The starting design, a 94-residue minibinder, sat with its first strand paired against a strand of its target, the large ribosomal subunit protein bL19 of Thermosipho melanesiensis.

Target: MSMDNLIRIIEKDQVKEVPEFRPGDTVRVYVKFKEGNKERTQAFEGIVISLRGSGVGKTFTVRRIGANGIGVERIFPLYAPIIEKIEVVRRGKVRRAKLYYLRNIRGKVKIKERR

Starting design: ELSPDDIIVLATIKLLKEKGLDPKDYRLILNYDYSDGDYPGYYPGYKYIAVLEKEEETEDGYNFYFTLYAVDIDHPDDEDKKKSQKVNVRVRKR

Here is the predicted structure of the unmutated complex.
Amino acid sequence: MSMDNLIRIIEKDQVKEVPEFRPGDTVRVYVKFKEGNKERTQAFEGIVISLRGSGVGKTFTVRRIGANGIGVERIFPLYAPIIEKIEVVRRGKVRRAKLYYLRNIRGKVKIKERR
Amino acid sequence: ELSPDDIIVLATIKLLKEKGLDPKDYRLILNYDYSDGDYPGYYPGYKYIAVLEKEEETEDGYNFYFTLYAVDIDHPDDEDKKKSQKVNVRVRKR
């Protein structure tokens, strides 16, 4: 009995050029959406607090302050098709790979700019 | 003007307050489900409505599952009001 070996050619662009960025950088992530037959983008801007994983499964977490001063985070797959582009808005100087301590800060985050 | 993120965050804050919780003790992690069709972005002249579909209590917070609708105020029965997006919000202690 032959196994059902369906080879499906996926015409998705799974790998895009992504700028180099690190935890502590401020990035603006442009996410695609549809408006009728048009494709538009919407941005999520904040500080990168974590990068996780490797290869095509690599993710990054962006944190911003939202309504009423509440911390808001999004986790993005680095190569997600819905990401139009990622802009590095500000390069931050940090000493840690994970910036979860920012969750406990109740004022303006002070991260020195690098280069 | 309020973004789709802002609408979801405000809806979540309302739910936490109704539970007697201080939203400032929590962080919100927003996860949009982009696997299905149209995503309601910013549409001038539209009102955004977050409808809670399901909630789960977790060890350190909540998961809230919303459908976010974009509704044309002047034409509420228009086909454009079918634009929707599923969004889950993980609510976790800071």
């Amino acid at each position: 009995m032959s196994m059902d070996n369906l080879i499906r050619i996926i015409e998705k662009d799974q790998v895009k050029e992504v700028p180099e960025f690190r935890p502590g950088d401020t990035v603006r992530v442009y996410v695609k959406f549809k408006e009728g037959n048009k494709e538009r983008t919407q941005a999520f801007e904040g500080i990168v607090i974590s990068l996780r994983g490797s290869g095509v499964g690599k993710t990054f977490t962006v944190r911003r302050i939202g309504a009423n001063g509440i911390g808001v985070e999004r986790i993005f797959p680095l190569y997600a098709p819905i990401i139009e582009k990622i802009e590095v808005v500000r390069r931050g100087k940090v000493r840690r790979a994970k910036l979860y301590y920012l969750r406990n800060i109740r004022g303006k985050v002070k991260i020195k700019e690098r280069r | 003007e309020l973004s789709p993120d802002d609408i979801i965050v405000l809806a979540t804050i309302k739910l936490l307050k109704e539970k007697g919780l201080d939203p400032k003790d929590y962080r919100l992690i927003l996860n949009y489900d982009y696997s299905d069709g149209d995503y309601p972005g910013y549409y001038p002249g539209y009102k955004y409505i977050a409808v809670l579909e399901k909630e789960e209590e977790t060890e350190d917070g909540y998961n809230f599952y919303f459908t976010l609708y974009a509704v044309d105020i002047d034409h509420p029965d228009d086909e454009d009001k079918k634009k929707s997006q599923k969004v889950n919000v993980r609510v976790r202690k800071r």

Binder Leu28 and Leu30 made backbone hydrogen bonds along target Gly71 to Glu73, while the binder's first helix covered target Ala67, Ile70 and Val72. A tyrosine-rich binder loop reached target Val31, Phe33 and Glu35. All structures and binding outcomes described here were computed, and none was measured.

The first mutant carried Y43M, and its predicted binding was weaker than that of the parent, meaning the best design so far. In the binder's loop, Tyr43 had hydrogen-bonded to the backbone of target Lys34 and rested against Glu35. Methionine kept the Glu35 contact but had no hydroxyl for the bond. Neighbouring loop residues found new contacts, apparently too little to compensate.

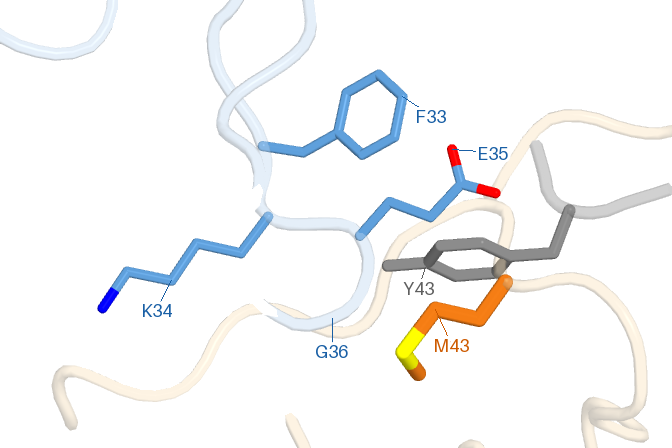
Y43M beside target Phe33, Lys34 and Glu35, with the old side chain gray, the new one orange and target residues blue. The close-ups each come from a single predicted structure, whose polar contacts are dashed; the text follows the consensus of the predictions, so the two can differ.

Y34T, in the same loop, weakened predicted binding. Binder Tyr34 had spanned target Val31 and Ile82 and hydrogen-bonded to Arg74, whereas threonine reached only Ile82. The salt bridge from binder Asp5 to target Arg74 also disappeared. Threonine was probably too short to serve both the hydrophobic patch and the arginine.

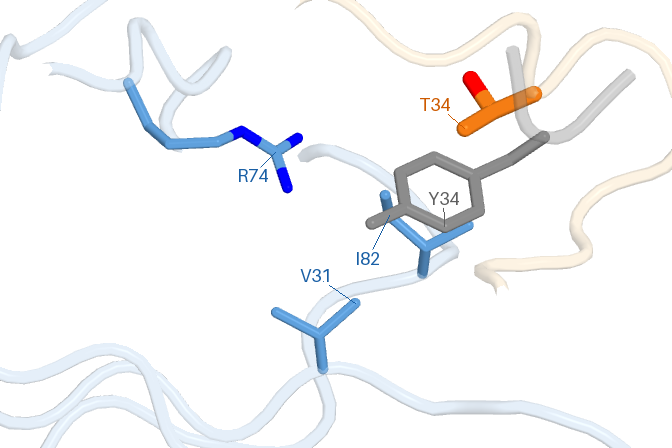
Y34T with target Val31, Arg74 and Ile82.

Pairing Y43L with A50P made predicted binding slightly stronger. Binder Leu43 gave up the bond to target Lys34 but lay against Phe33 as well as Glu35, an aromatic ring being a natural partner for leucine. Position 50, in the binder's second strand, had no lasting target contact before or after. This mutant could not separate the two swaps, and both passed into the new parent.

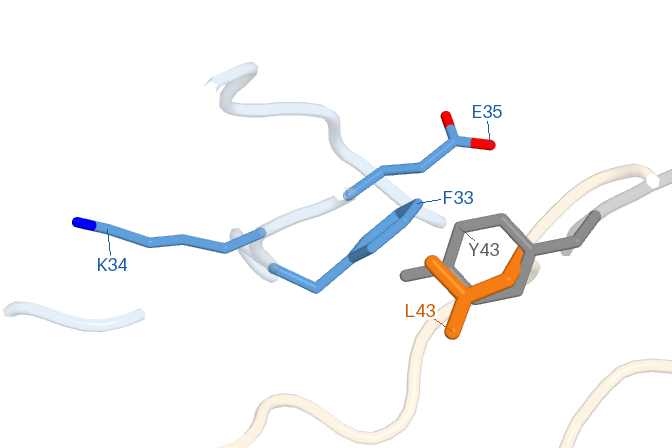
Y43L with target Phe33, Lys34 and Glu35.

With L30T and Y34L together, predicted binding was slightly weaker. Binder Thr30 preserved the backbone bond to target Glu73 but lost leucine's hydrophobic contact with Val72. Binder Leu34 still met target Ile82 but could not hydrogen-bond to Arg74. Either loss might have mattered, and neither swap was kept.

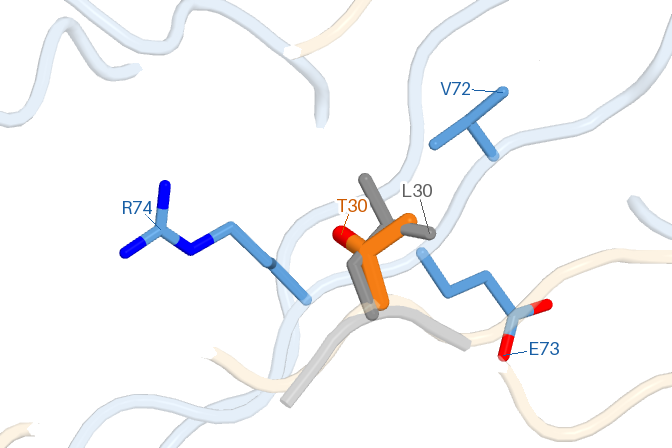
L30T with target Val72, Glu73 and Arg74.

The mutant combining R27M and Y39W had far weaker predicted binding. In the binder's first strand, Met27 stayed against target Glu73 and Arg103 but lacked arginine's salt bridge to Glu73. In the loop, Trp39 extended beyond tyrosine's contact with target Phe33 to Val31, Arg74, Ile82 and the backbone of Lys32. Meanwhile, binder Leu10 and Leu28 lost their contacts with target Ala67 and Ile70. The bulky ring may have been accommodated at the expense of packing elsewhere, though the blame could not be assigned to one swap.

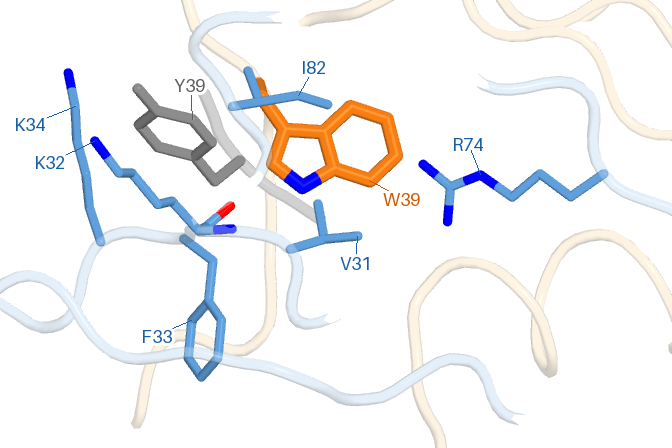
Y39W among target Val31, Lys32, Phe33, Arg74 and Ile82.

In the first helix, D5V plus V9L left predicted binding far weaker. Binder Asp5 had formed a salt bridge with target Arg74, whereas valine only grazed Phe44, Arg64 and Arg74. Binder Leu9 added target Gly66 and Ile70 to the Val72 contact, but its neighbour Leu10 came away from target Ala67. Removing an acid beside arginines and crowding the helix face were both plausible causes.

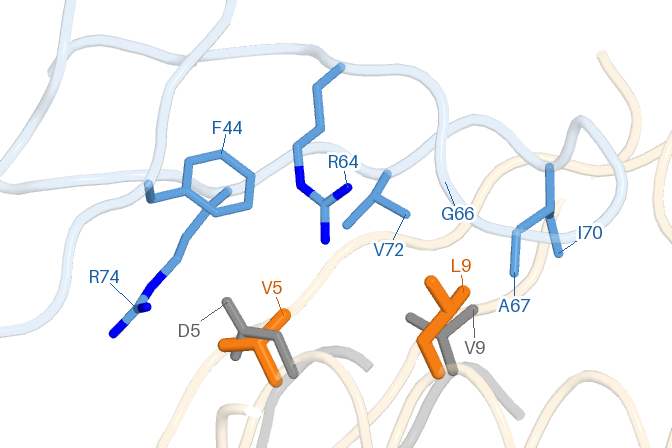
D5V and V9L with target Phe44, Arg64, Ile70, Val72 and Arg74.

R27Y strengthened predicted binding. Binder Arg27 had enjoyed a salt bridge with target Glu73, but at the price of sitting near the positive charge of target Arg103. Tyrosine lay against both residues and hydrogen-bonded to Arg103. A neutral, polar ring probably suited this mixed-charge surface by removing repulsion while retaining a polar interaction. This mutant became the parent.

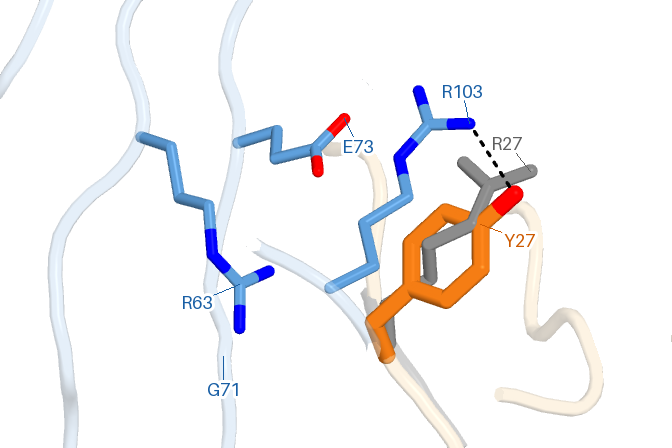
R27Y with target Arg63, Glu73 and Arg103.

At the same position, Y27W gave weaker predicted binding. Tryptophan covered target Gly71 in addition to Glu73 and Arg103, but the hydrogen bond to Arg103 was gone. This suggested that tyrosine's hydroxyl or its fit mattered more than aromatic area, and Tyr27 stayed.

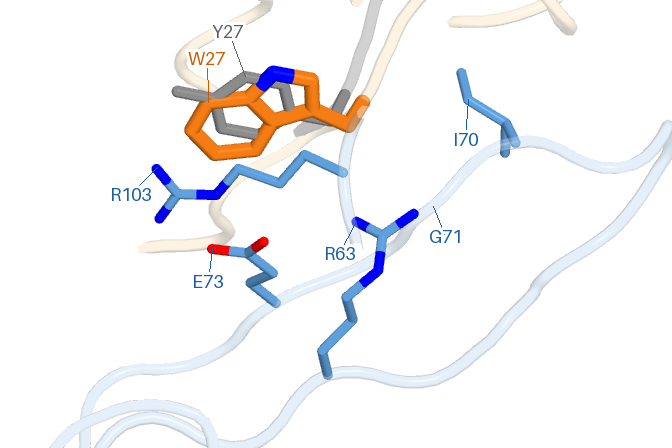
Y27W with target Gly71, Glu73 and Arg103.

Next came Q85V, in the binder's fourth strand, and predicted binding was stronger. Neither glutamine nor valine touched the target consistently, so the contacts did not explain the gain. Valine's branched side chain favours strands and might have steadied the fold. The swap was carried forward.

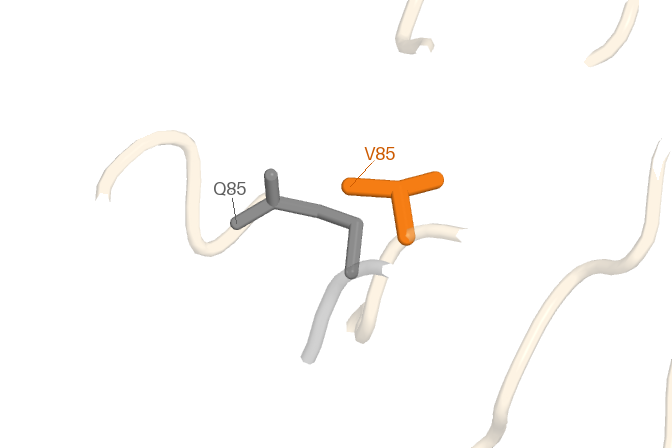
Q85V, with no target residue near enough to be drawn.

Combining Y27R with H75Y weakened predicted binding. Binder Arg27 regained its salt bridge to target Glu73 but again faced Arg103 with a like charge in place of a hydrogen bond. Binder position 75, in a loop, made no regular target contact with either side chain. The contacts pointed towards position 27, without ruling out an effect of H75Y.

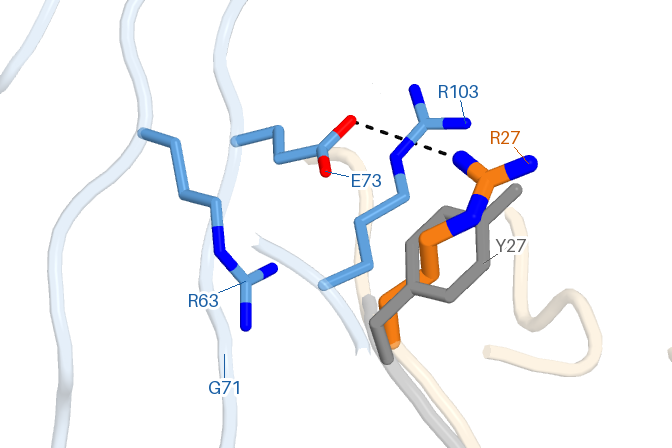
Y27R with target Arg63, Glu73 and Arg103.

The loop swap K24N left predicted binding essentially unchanged. In this parent, binder Lys24 made a backbone hydrogen bond to target Arg106, and asparagine did the same. A main-chain interaction can survive a change of side chain, which probably explained the tolerance. The parent retained lysine.

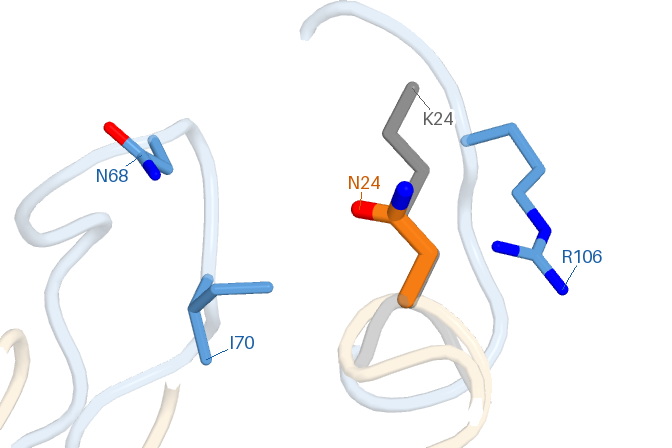
K24N with target Asn68, Ile70 and Arg106.

When Y27R was made alone, predicted binding was weaker. The hydrogen bond to target Arg103 again gave way to neighbouring positive charges, despite the restored bridge to Glu73, and binder Tyr34 again lost its bond to target Arg74. Arginine was thus enough to cause a setback without H75Y.

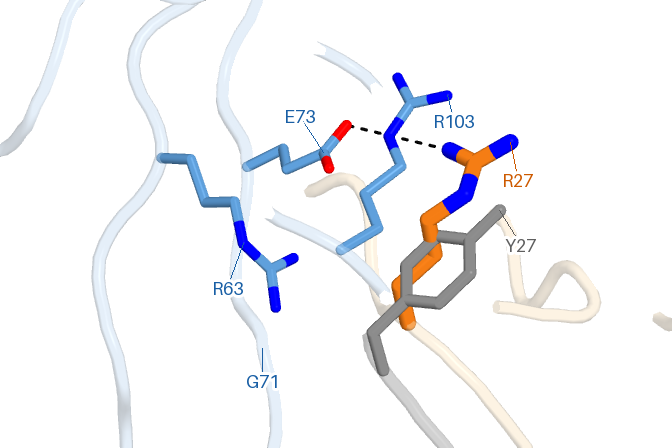
Y27R beside target Gly71, Glu73 and Arg103.

R90K, in the fourth strand, produced slightly weaker predicted binding. Neither side chain had a persistent partner on the target. Binder Arg94 no longer leaned on target Arg106, but the contacts offered no direct explanation, and the swap was dropped.

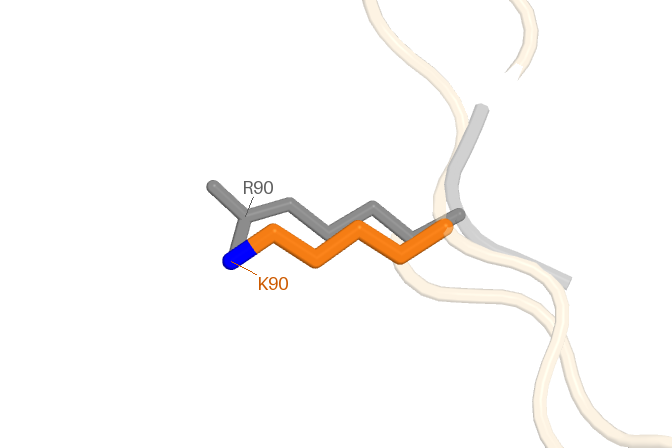
R90K, with no target residue close enough to show.

The reversion L43Y made predicted binding weaker. Both side chains touched target Phe33 and Glu35, and tyrosine did not recover its original bond to Lys34. Nearby, binder Tyr39 left target Phe33, and binder Tyr42 lost a backbone hydrogen bond to target Gln42. Because Pro50 remained in the binder, this comparison supported leucine itself, perhaps as a better fit for the surrounding loop.

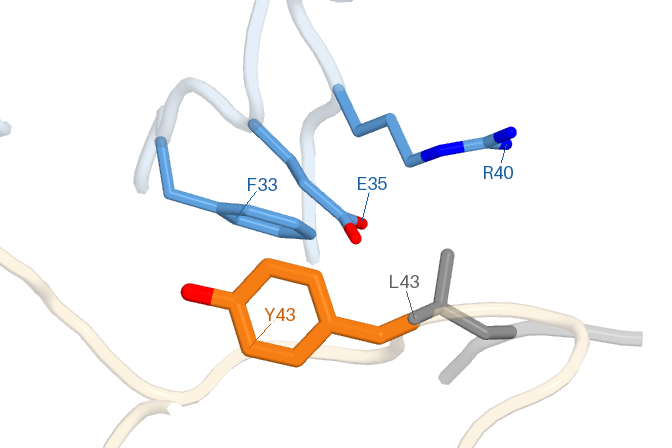
L43Y with target Phe33, Glu35 and Arg40.

The best design overall carried R27Y, Y43L, A50P and Q85V. Its predicted binding was far stronger than that of the starting design, and its interface was modelled with confidence.

Final design: ELSPDDIIVLATIKLLKEKGLDPKDYYLILNYDYSDGDYPGYLPGYKYIPVLEKEEETEDGYNFYFTLYAVDIDHPDDEDKKKSVKVNVRVRKR

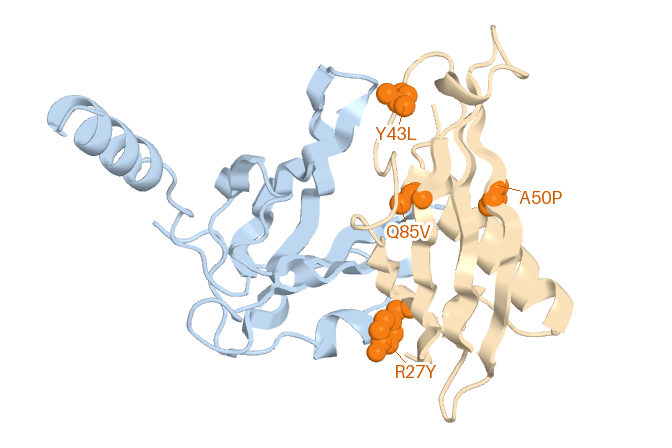
The final complex, with the target pale blue, the binder pale orange and the side chains that differ from the start as orange spheres.

The predictions favoured a binder that paired with the target's Gly71 to Glu73 strand through Leu28 and Leu30, while its hydrophobic Val9, Leu10 and Ile13 covered target Val72, Ala67 and Ile70. At binder position 27, they preferred a tyrosine able to lie across target Glu73 and Arg103 and bond to the latter. In the binder's loop, they favoured tyrosine at 34, reaching target Val31, Ile82 and Arg74, and leucine at 43, against target Phe33 and Glu35. Valine at binder position 85 helped without any lasting target contact.

On the binder, the predictions argued against arginine or tryptophan at 27, threonine at 34, and methionine or tyrosine at 43. The largest setbacks came from R27M with Y39W and from D5V with V9L, each tested only as a pair. Larger side chains that touched more of this target were no guarantee of stronger predicted binding when existing polar contacts and packing were lost along the way.